The target is a DUF2158 domain-containing protein from Acinetobacter: MGIQAEVSFQPGDVVKLKSGGVKMTVSHQTSADSYFCVWFNKNDDLQSTTVKVNVLEACKEPERSQAAPLKTQHSW

The starting binder is a nanobody: QVQLVESGGGLVQAGGTLKLSCAASGSGLSLNVAAWYRQAPGKQRELVASILTKDRINYADSVKGRFTISKDNAENTLYLRMNSLKPEDTAVYYCKALYPYYSEGEFYWGQGTQVTVSS

Predicted starting complex, target first:
């Protein structure tokens, strides 16, 4: 298995598919190249999937779109 | 075997308060992603409150300001404090948690605890 050199994620990181789509929260790593990600759909149902790292990209902003943050502002 | 066990439900008058607990059994448990859902008779199960990694908290609009979700990692227990209860809060309340038991995570449901709010 090759080295996962430049892209890795930590629990709590906010990510999305490189192709677009919903913002997800990284829960944990499931294998050398995959992460278990969770998110709420538009009906507030908790969803999850395992996603390969090479199709994920980090989101600069946290996934707090409905409520104002408790402290520091987030911008897109 | 991994189990989530809810407790703290019961009969309460409108305006009352209850505190629900959801205890996770088994060694090595972590409630890193957890939520409370509820289901009233004849209705679909709905999300009430959630905690995600890094304590990202969300509430259903119908309970904001009245309910508070929290957890105690040392006790491996999830809580839902429900204030100003209304008859429409009557439901079976379920906890749901991600349990990274081995190298993979799975969501586990509790058995449910009945909350009945009389007017």
């Amino acid at each position: 298995m090759g080295i996962q050199a430049e892209v890795s994620f930590q629990p709590g990181d906010v990510v999305k598919l490189k192709s677009g789509g919903v913002k997800m929260t990284v829960s944990h790593q499931t294998s050398a190249d995959s992460y278990f990600c969770v998110w709420f759909n538009k009906n507030d149902d908790l969803q999850s999937t395992t996603v390969k790292v090479n199709v994920l990209e980090a989101c600069k902003e946290p996934e707090r779109s409905q409520a104002a943050p408790l402290k520091t502002q987030h911008s897109w | 075997q991994v189990q989530l066990v809810e407790s703290g439900g019961g009969l309460v008058q409108a305006g009352g308060t209850l505190k629900l607990s959801c205890a996770a059994s088994g060694s090595g448990l972590s409630l890193n992603v957890a939520a409370w859902y509820r289901q009233a008779p004849g209705k679909q199960r709905e999300l009430v409150a959630s905690i995600l990694t890094k304590d990202r908290i969300n509430y259903a609009d119908s309970v904001k300001g009245r309910f508070t979700i929290s957890k105690d990692n040392a006790e491996n227990t999830l809580y839902l404090r429900m204030n100003s209860l209304k008859p429409e809060d009557t439901a079976v309340y379920y906890c749901k948690a991600l349990y990274p038991y081995y190298s993979e995570g799975e969501f586990y449901w509790g058995q449910g605890t009945q909350v009945t709010v009389s007017s």

The site consists mostly of strands, where the target's Phe36, Val38, Phe40 and Leu46 offer nonpolar surface, with His28 and Gly12 also within the binder's reach. Residues are numbered sequentially along each chain, not by an antibody scheme. All structures and binding outcomes here are a model's predictions, not measurements.

The first trial changes the binder's valine 33 to tyrosine, lysine 96 to phenylalanine and leucine 98 to threonine. Computed binding goes down. Val33, in CDR1, lies against the target's Val38 and Leu46, while CDR3 residues Leu98 and Lys96 meet Phe36 and graze Leu46, respectively. Tyrosine may crowd this patch and threonine cover it poorly, but the variant has no reliable pose to check.

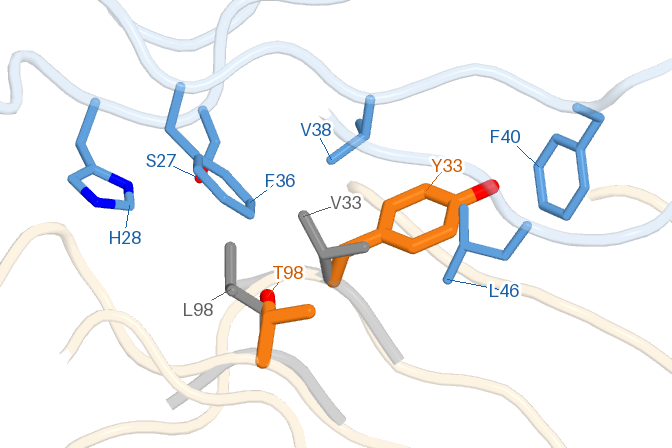
Tyr33 and Thr98, laid onto the earlier pose near target Phe36, Val38 and Leu46, with old side chains gray, new ones orange and target residues blue. Each close-up shows one of several predicted models, with close polar atoms joined by dashes; the description keeps to bonds found in a majority of the models.

Next, valine 33 to tyrosine is combined with leucine 52 to phenylalanine, arginine 56 to tyrosine and serine 103 to isoleucine, and predicted affinity is lower. In CDR2, Leu52 rests on the target's Phe40 and Arg56 hydrogen-bonds to the Gly12 backbone. Three new rings may be too bulky, though the variant's placement is uncertain.

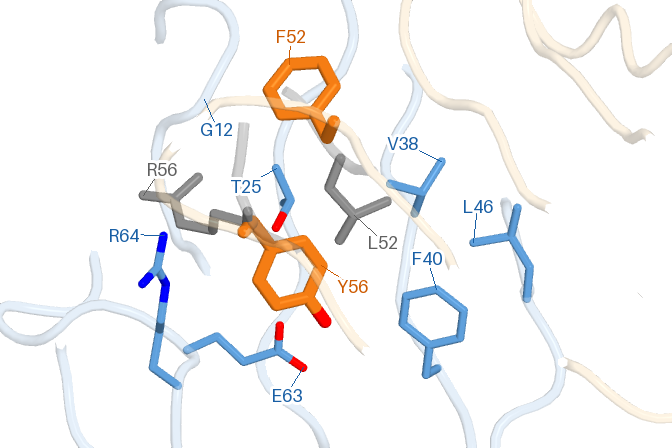
Phe52 and Tyr56, laid onto the earlier pose near target Gly12 and Phe40.

Changing asparagine 58 to arginine, serine 103 to phenylalanine and glycine 105 to threonine leaves computed binding about level. The pose shifts. Arg58 reaches the target's Phe40 and forms a salt bridge with Asp44, Thr105 meets His28 and Phe36, and Phe103 finds no steady partner. The binder's Lys54 also pairs with target Asp13. These added contacts bring no net gain, and the starting sequence remains the working design.

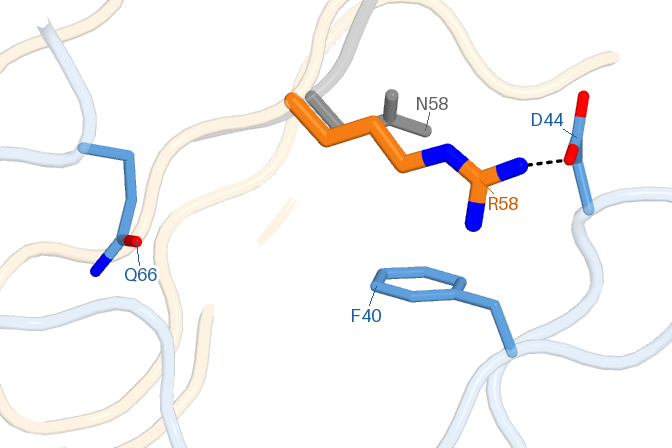
Arg58 with target Phe40 and Asp44.

Predicted affinity is lower with arginine 56 to phenylalanine, asparagine 58 to tyrosine, glycine 105 to lysine and phenylalanine 107 to leucine. Phenylalanine cannot make arginine's side-chain hydrogen bonds, and the Phe107 ring that covers target Leu46 and Ser48 is gone. Either could matter, but no dependable pose emerges.

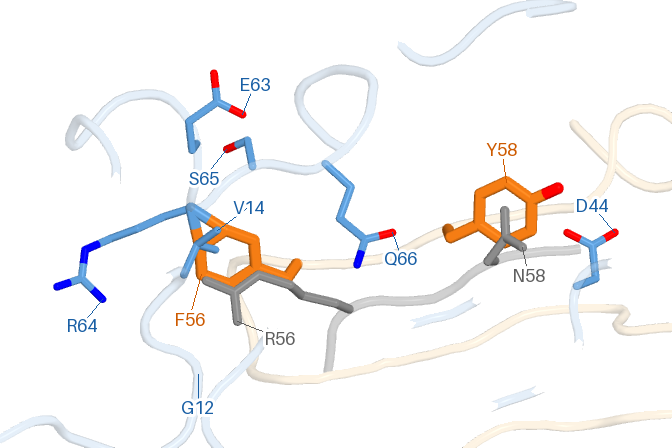
Phe56 and Tyr58 with target Gly12, Val14 and Asp44.

Threonine 53 to valine makes little difference to computed binding. Swapping a hydroxyl for a methyl preserves this CDR2 residue's contact with the target's Pro11 and Gly12 and adds Thr25. The hydroxyl appears dispensable, and the replacement is not kept.

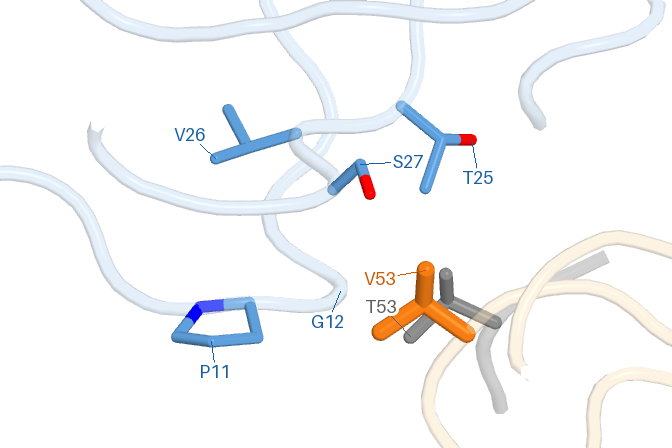
Val53 with target Pro11, Gly12 and Thr25.

With leucine 52 to alanine, arginine 56 to glutamine and glycine 105 to aspartate, computed binding goes down and the pose becomes uncertain. Alanine offers less surface to the target's Phe40, and glutamine is shorter than arginine and uncharged, so CDR2 may lose its hold.

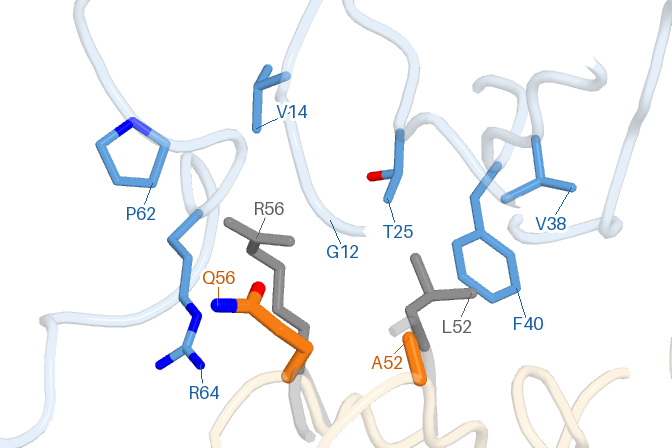
Ala52 and Gln56, laid onto the earlier pose near target Gly12 and Phe40.

Serine 103 to glycine, on its own, leaves predicted affinity much the same. Serine only brushes the target's His28 and Thr30, and glycine likewise skims these and Gln29. The side chain seems to contribute little, and the working design stands.

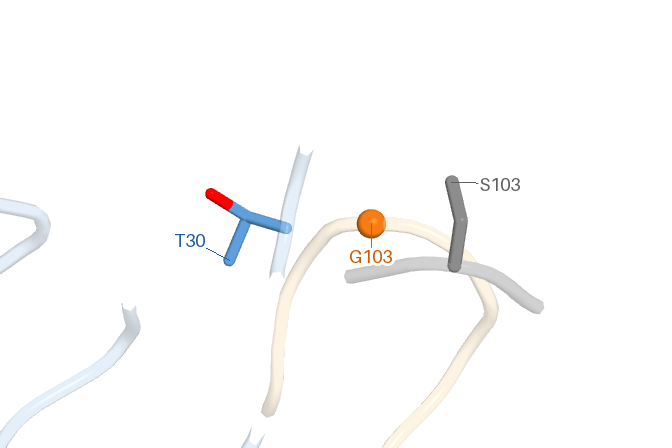
Gly103 with target Thr30.

The next trial makes serine 50 to isoleucine, leucine 52 to isoleucine, aspartate 55 to glutamate and leucine 98 to phenylalanine. Predicted affinity is lower. Ser50 and Leu52 both touch the target's Phe40, and Leu98 touches Phe36. The new residues there are all nonpolar, so shape may be the difficulty, although no trustworthy pose confirms this.

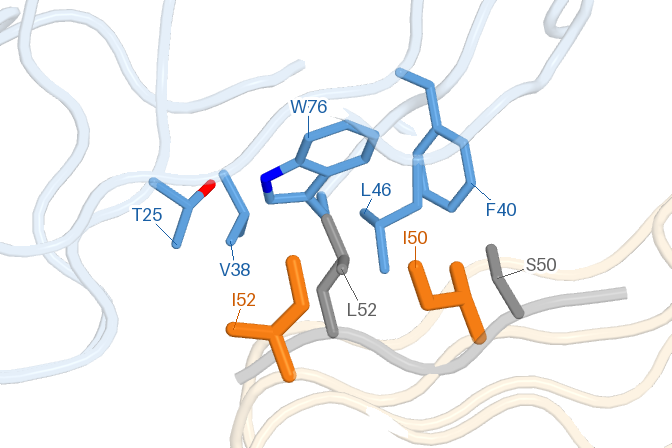
Ile50 and Ile52 with target Val38, Phe40 and Leu46.

Serine 50 to aspartate, lysine 54 to arginine and phenylalanine 107 to tyrosine together send computed binding down, without a well-defined pose. Lys54 originally lies against the target's Gly12, and arginine keeps its charge. The other two replacements bring a charge toward Phe40 and a hydroxyl toward Leu46, either of which could be costly to bury.

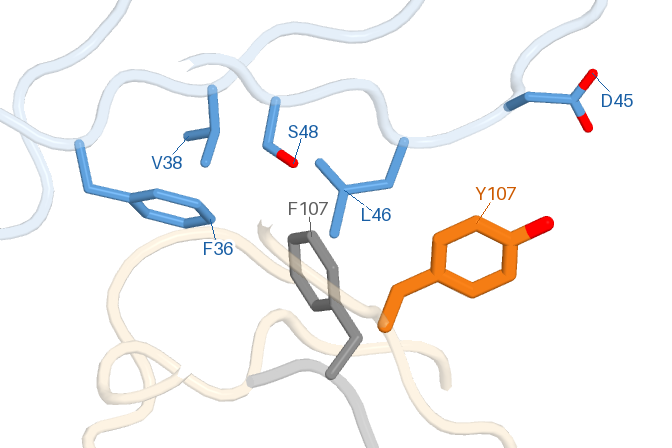
Tyr107 with target Phe36, Val38, Leu46 and Ser48.

When phenylalanine 107 to tyrosine is tried alone, predicted affinity is again lower. One added hydroxyl is enough to leave the pose uncertain. The space by the target's Leu46 and Ser48 may offer it neither room nor a suitable partner.

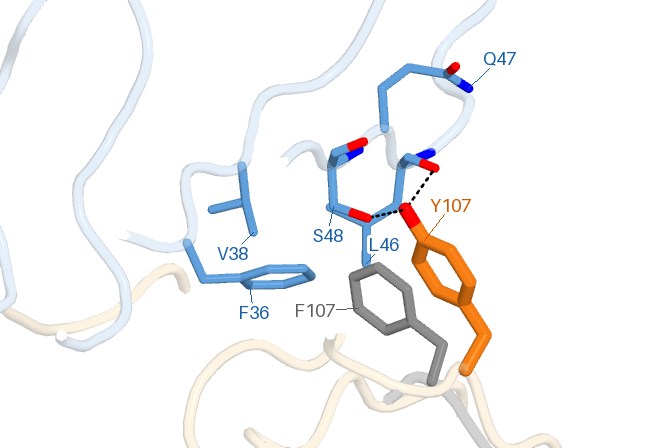
Tyr107 with target Leu46, Gln47 and Ser48.

With serine 30 to aspartate, valine 33 to isoleucine, aspartate 55 to phenylalanine and serine 103 to glycine, computed binding goes up. Ile33, one carbon larger than valine, keeps the target's Val38 and trades Leu46 for Ser27. The Gly103 backbone hydrogen-bonds to His28, while Arg56 loses its bond to Gly12. Positions 30 and 55 make no steady contact before or after. Gly103 alone was neutral, so the gain presumably needs one or more of the others. All four enter the working design.

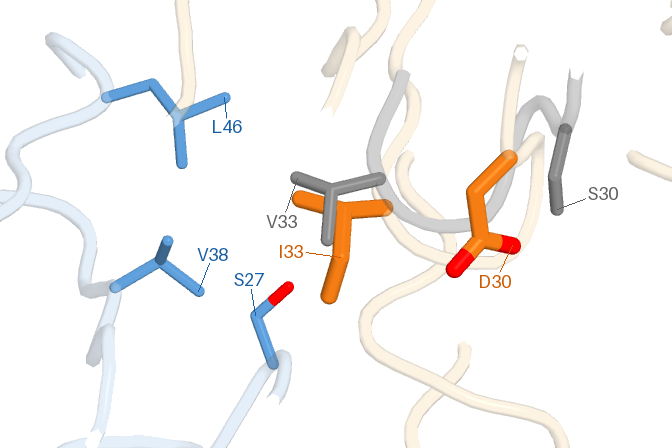
Asp30 and Ile33 with target Ser27, Val38 and Leu46.

Isoleucine 33 to phenylalanine, leucine 98 to alanine and glycine 103 to glutamine give a much lower predicted affinity. As in both trials with Tyr33, a ring at this position accompanies an unresolved pose. Yet alanine also removes most of the side chain facing the target's Phe36, and glutamine may disturb the turn at His28, so the cause stays open.

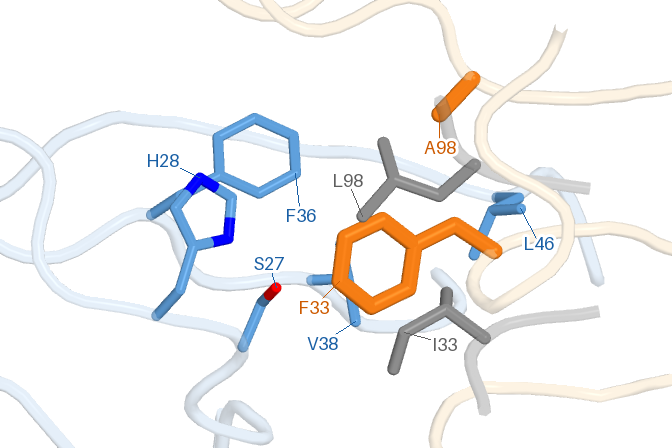
Phe33 and Ala98 with target Ser27, Phe36 and Val38.

Glutamate 104 to glycine makes computed binding go up sharply. Residue 104 keeps its backbone hydrogen bond to the target's His28, and the backbone of binder Tyr101 now bonds there too, although Phe107 loses touch with Val38. Glycine's flexibility, or the removal of a bulky charged group, may let CDR3 settle against the strand. The working design takes Gly104.

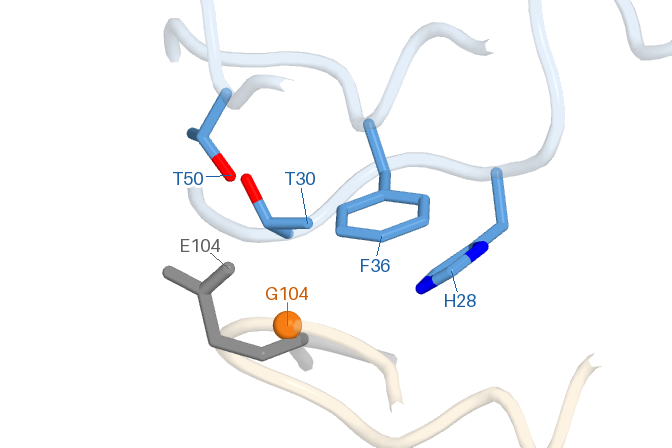
Gly104 with target His28, Thr30 and Phe36.

Arginine 56 to histidine, isoleucine 57 to tryptophan, asparagine 58 to glutamine and phenylalanine 107 to threonine follow, and predicted affinity is far lower. In the working design, Arg56 lies on the target's Val14 and forms a salt bridge with Glu61, while Phe107 spans Leu46, Gln47 and Ser48. Positions 57 and 58 have no steady contact. The variant cannot be placed reliably, but losing the long cation and the ring is a plausible cause.

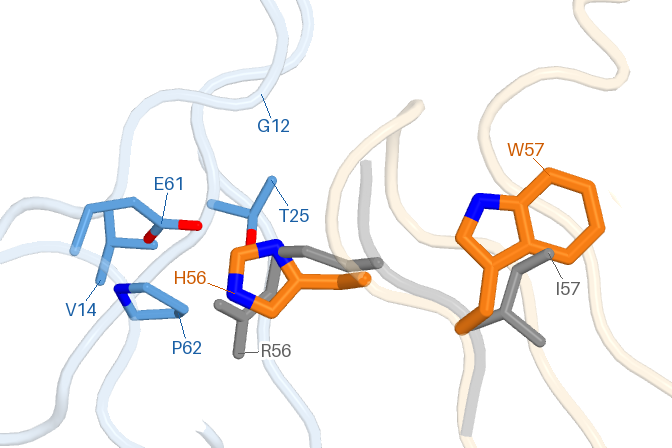
His56 and Trp57, laid onto the earlier pose near target Val14 and Glu61.

Computed binding holds roughly steady after tyrosine 102 to arginine. Tyrosine's contacts with the target's Thr30 and Ser31 disappear and arginine makes no lasting ones, suggesting that this part of CDR3 bears little load. Tyr102 stays.

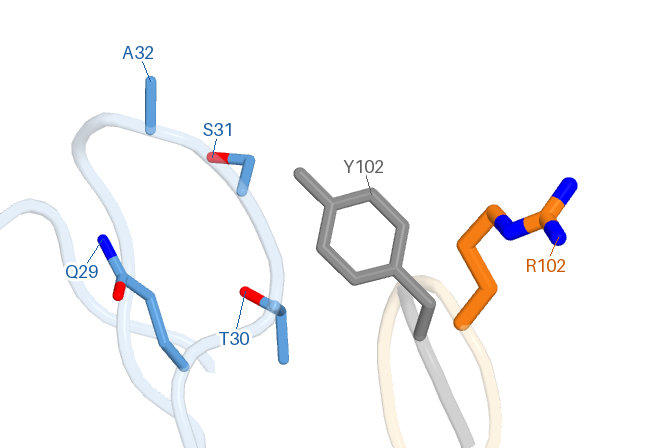
Arg102 with target Thr30 and Ser31.

Threonine 53 to glycine also leaves predicted affinity about where it was. Packing against the target's Pro11 and Gly12 gives way to glancing contact with Gly12 and Thr25, while the binder's Phe107 regains Val38. Like the valine result, this suggests a tolerant position. The working design is unchanged.

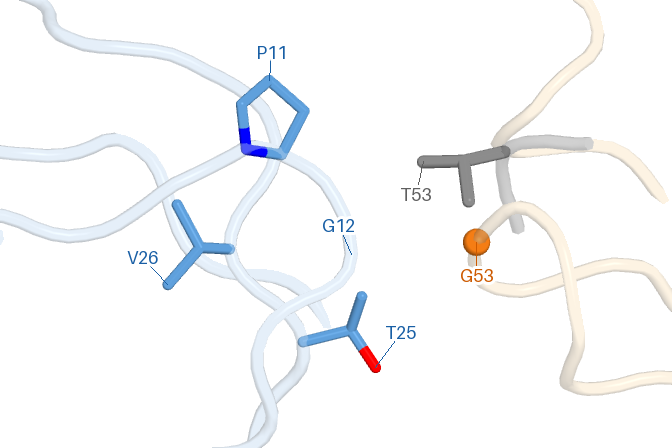
Gly53 with target Pro11, Gly12 and Thr25.

With tyrosine 99 to arginine, proline 100 to arginine and tyrosine 102 to arginine, predicted affinity is higher. Arg100 lies against the target's His28 as proline did, Arg99 has no steady contact, and Arg102 only grazes Gln29 and Thr30. The contacts do not explain the gain, though removing proline may free the loop. All three replacements are kept.

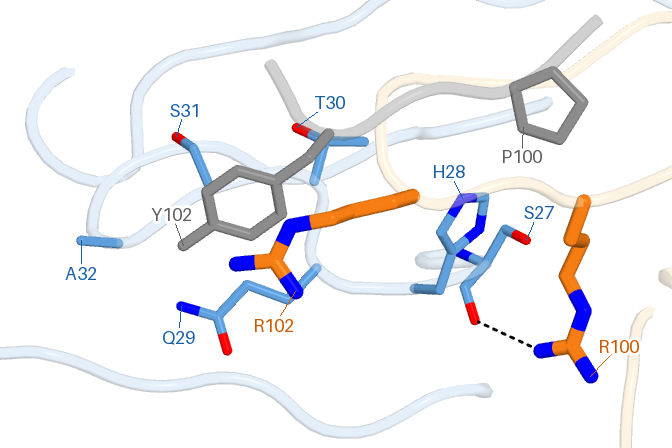
Arg100 and Arg102 with target His28, Gln29 and Thr30.

This design is the best overall, with a predicted affinity far higher than at the start and an interface modelled with moderate confidence: QVQLVESGGGLVQAGGTLKLSCAASGSGLDLNIAAWYRQAPGKQRELVASILTKFRINYADSVKGRFTISKDNAENTLYLRMNSLKPEDTAVYYCKALRRYRGGGEFYWGQGTQVTVSS

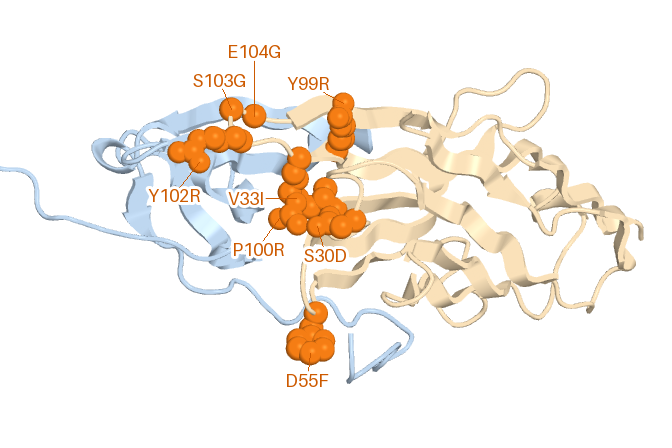
The final complex, with the target pale blue, the binder pale orange and side chains that differ from the start as orange spheres.

The predictions favor a binder that covers this target's nonpolar patch with closely fitting side chains: Ile33 on Val38, Leu98 on Phe36, Phe107 on Leu46, and Leu47, Ser50 and Leu52 around Phe40. They also favor a glycine-rich CDR3, above all Gly104, with the backbones of residues 101 and 104 bonding to target His28. At the margins, the binder's Arg56 supplies a long positive side chain for Glu61, and framework Tyr37 hydrogen-bonds to the Asp44 backbone. Positions 53 and 102 appear forgiving. The clearest thing to avoid is tyrosine at 107. Aromatic rings at 33, and departures from Ser50, Leu52, Arg56 or Leu98, also accompany lower predicted affinity, but these are tested only alongside other replacements.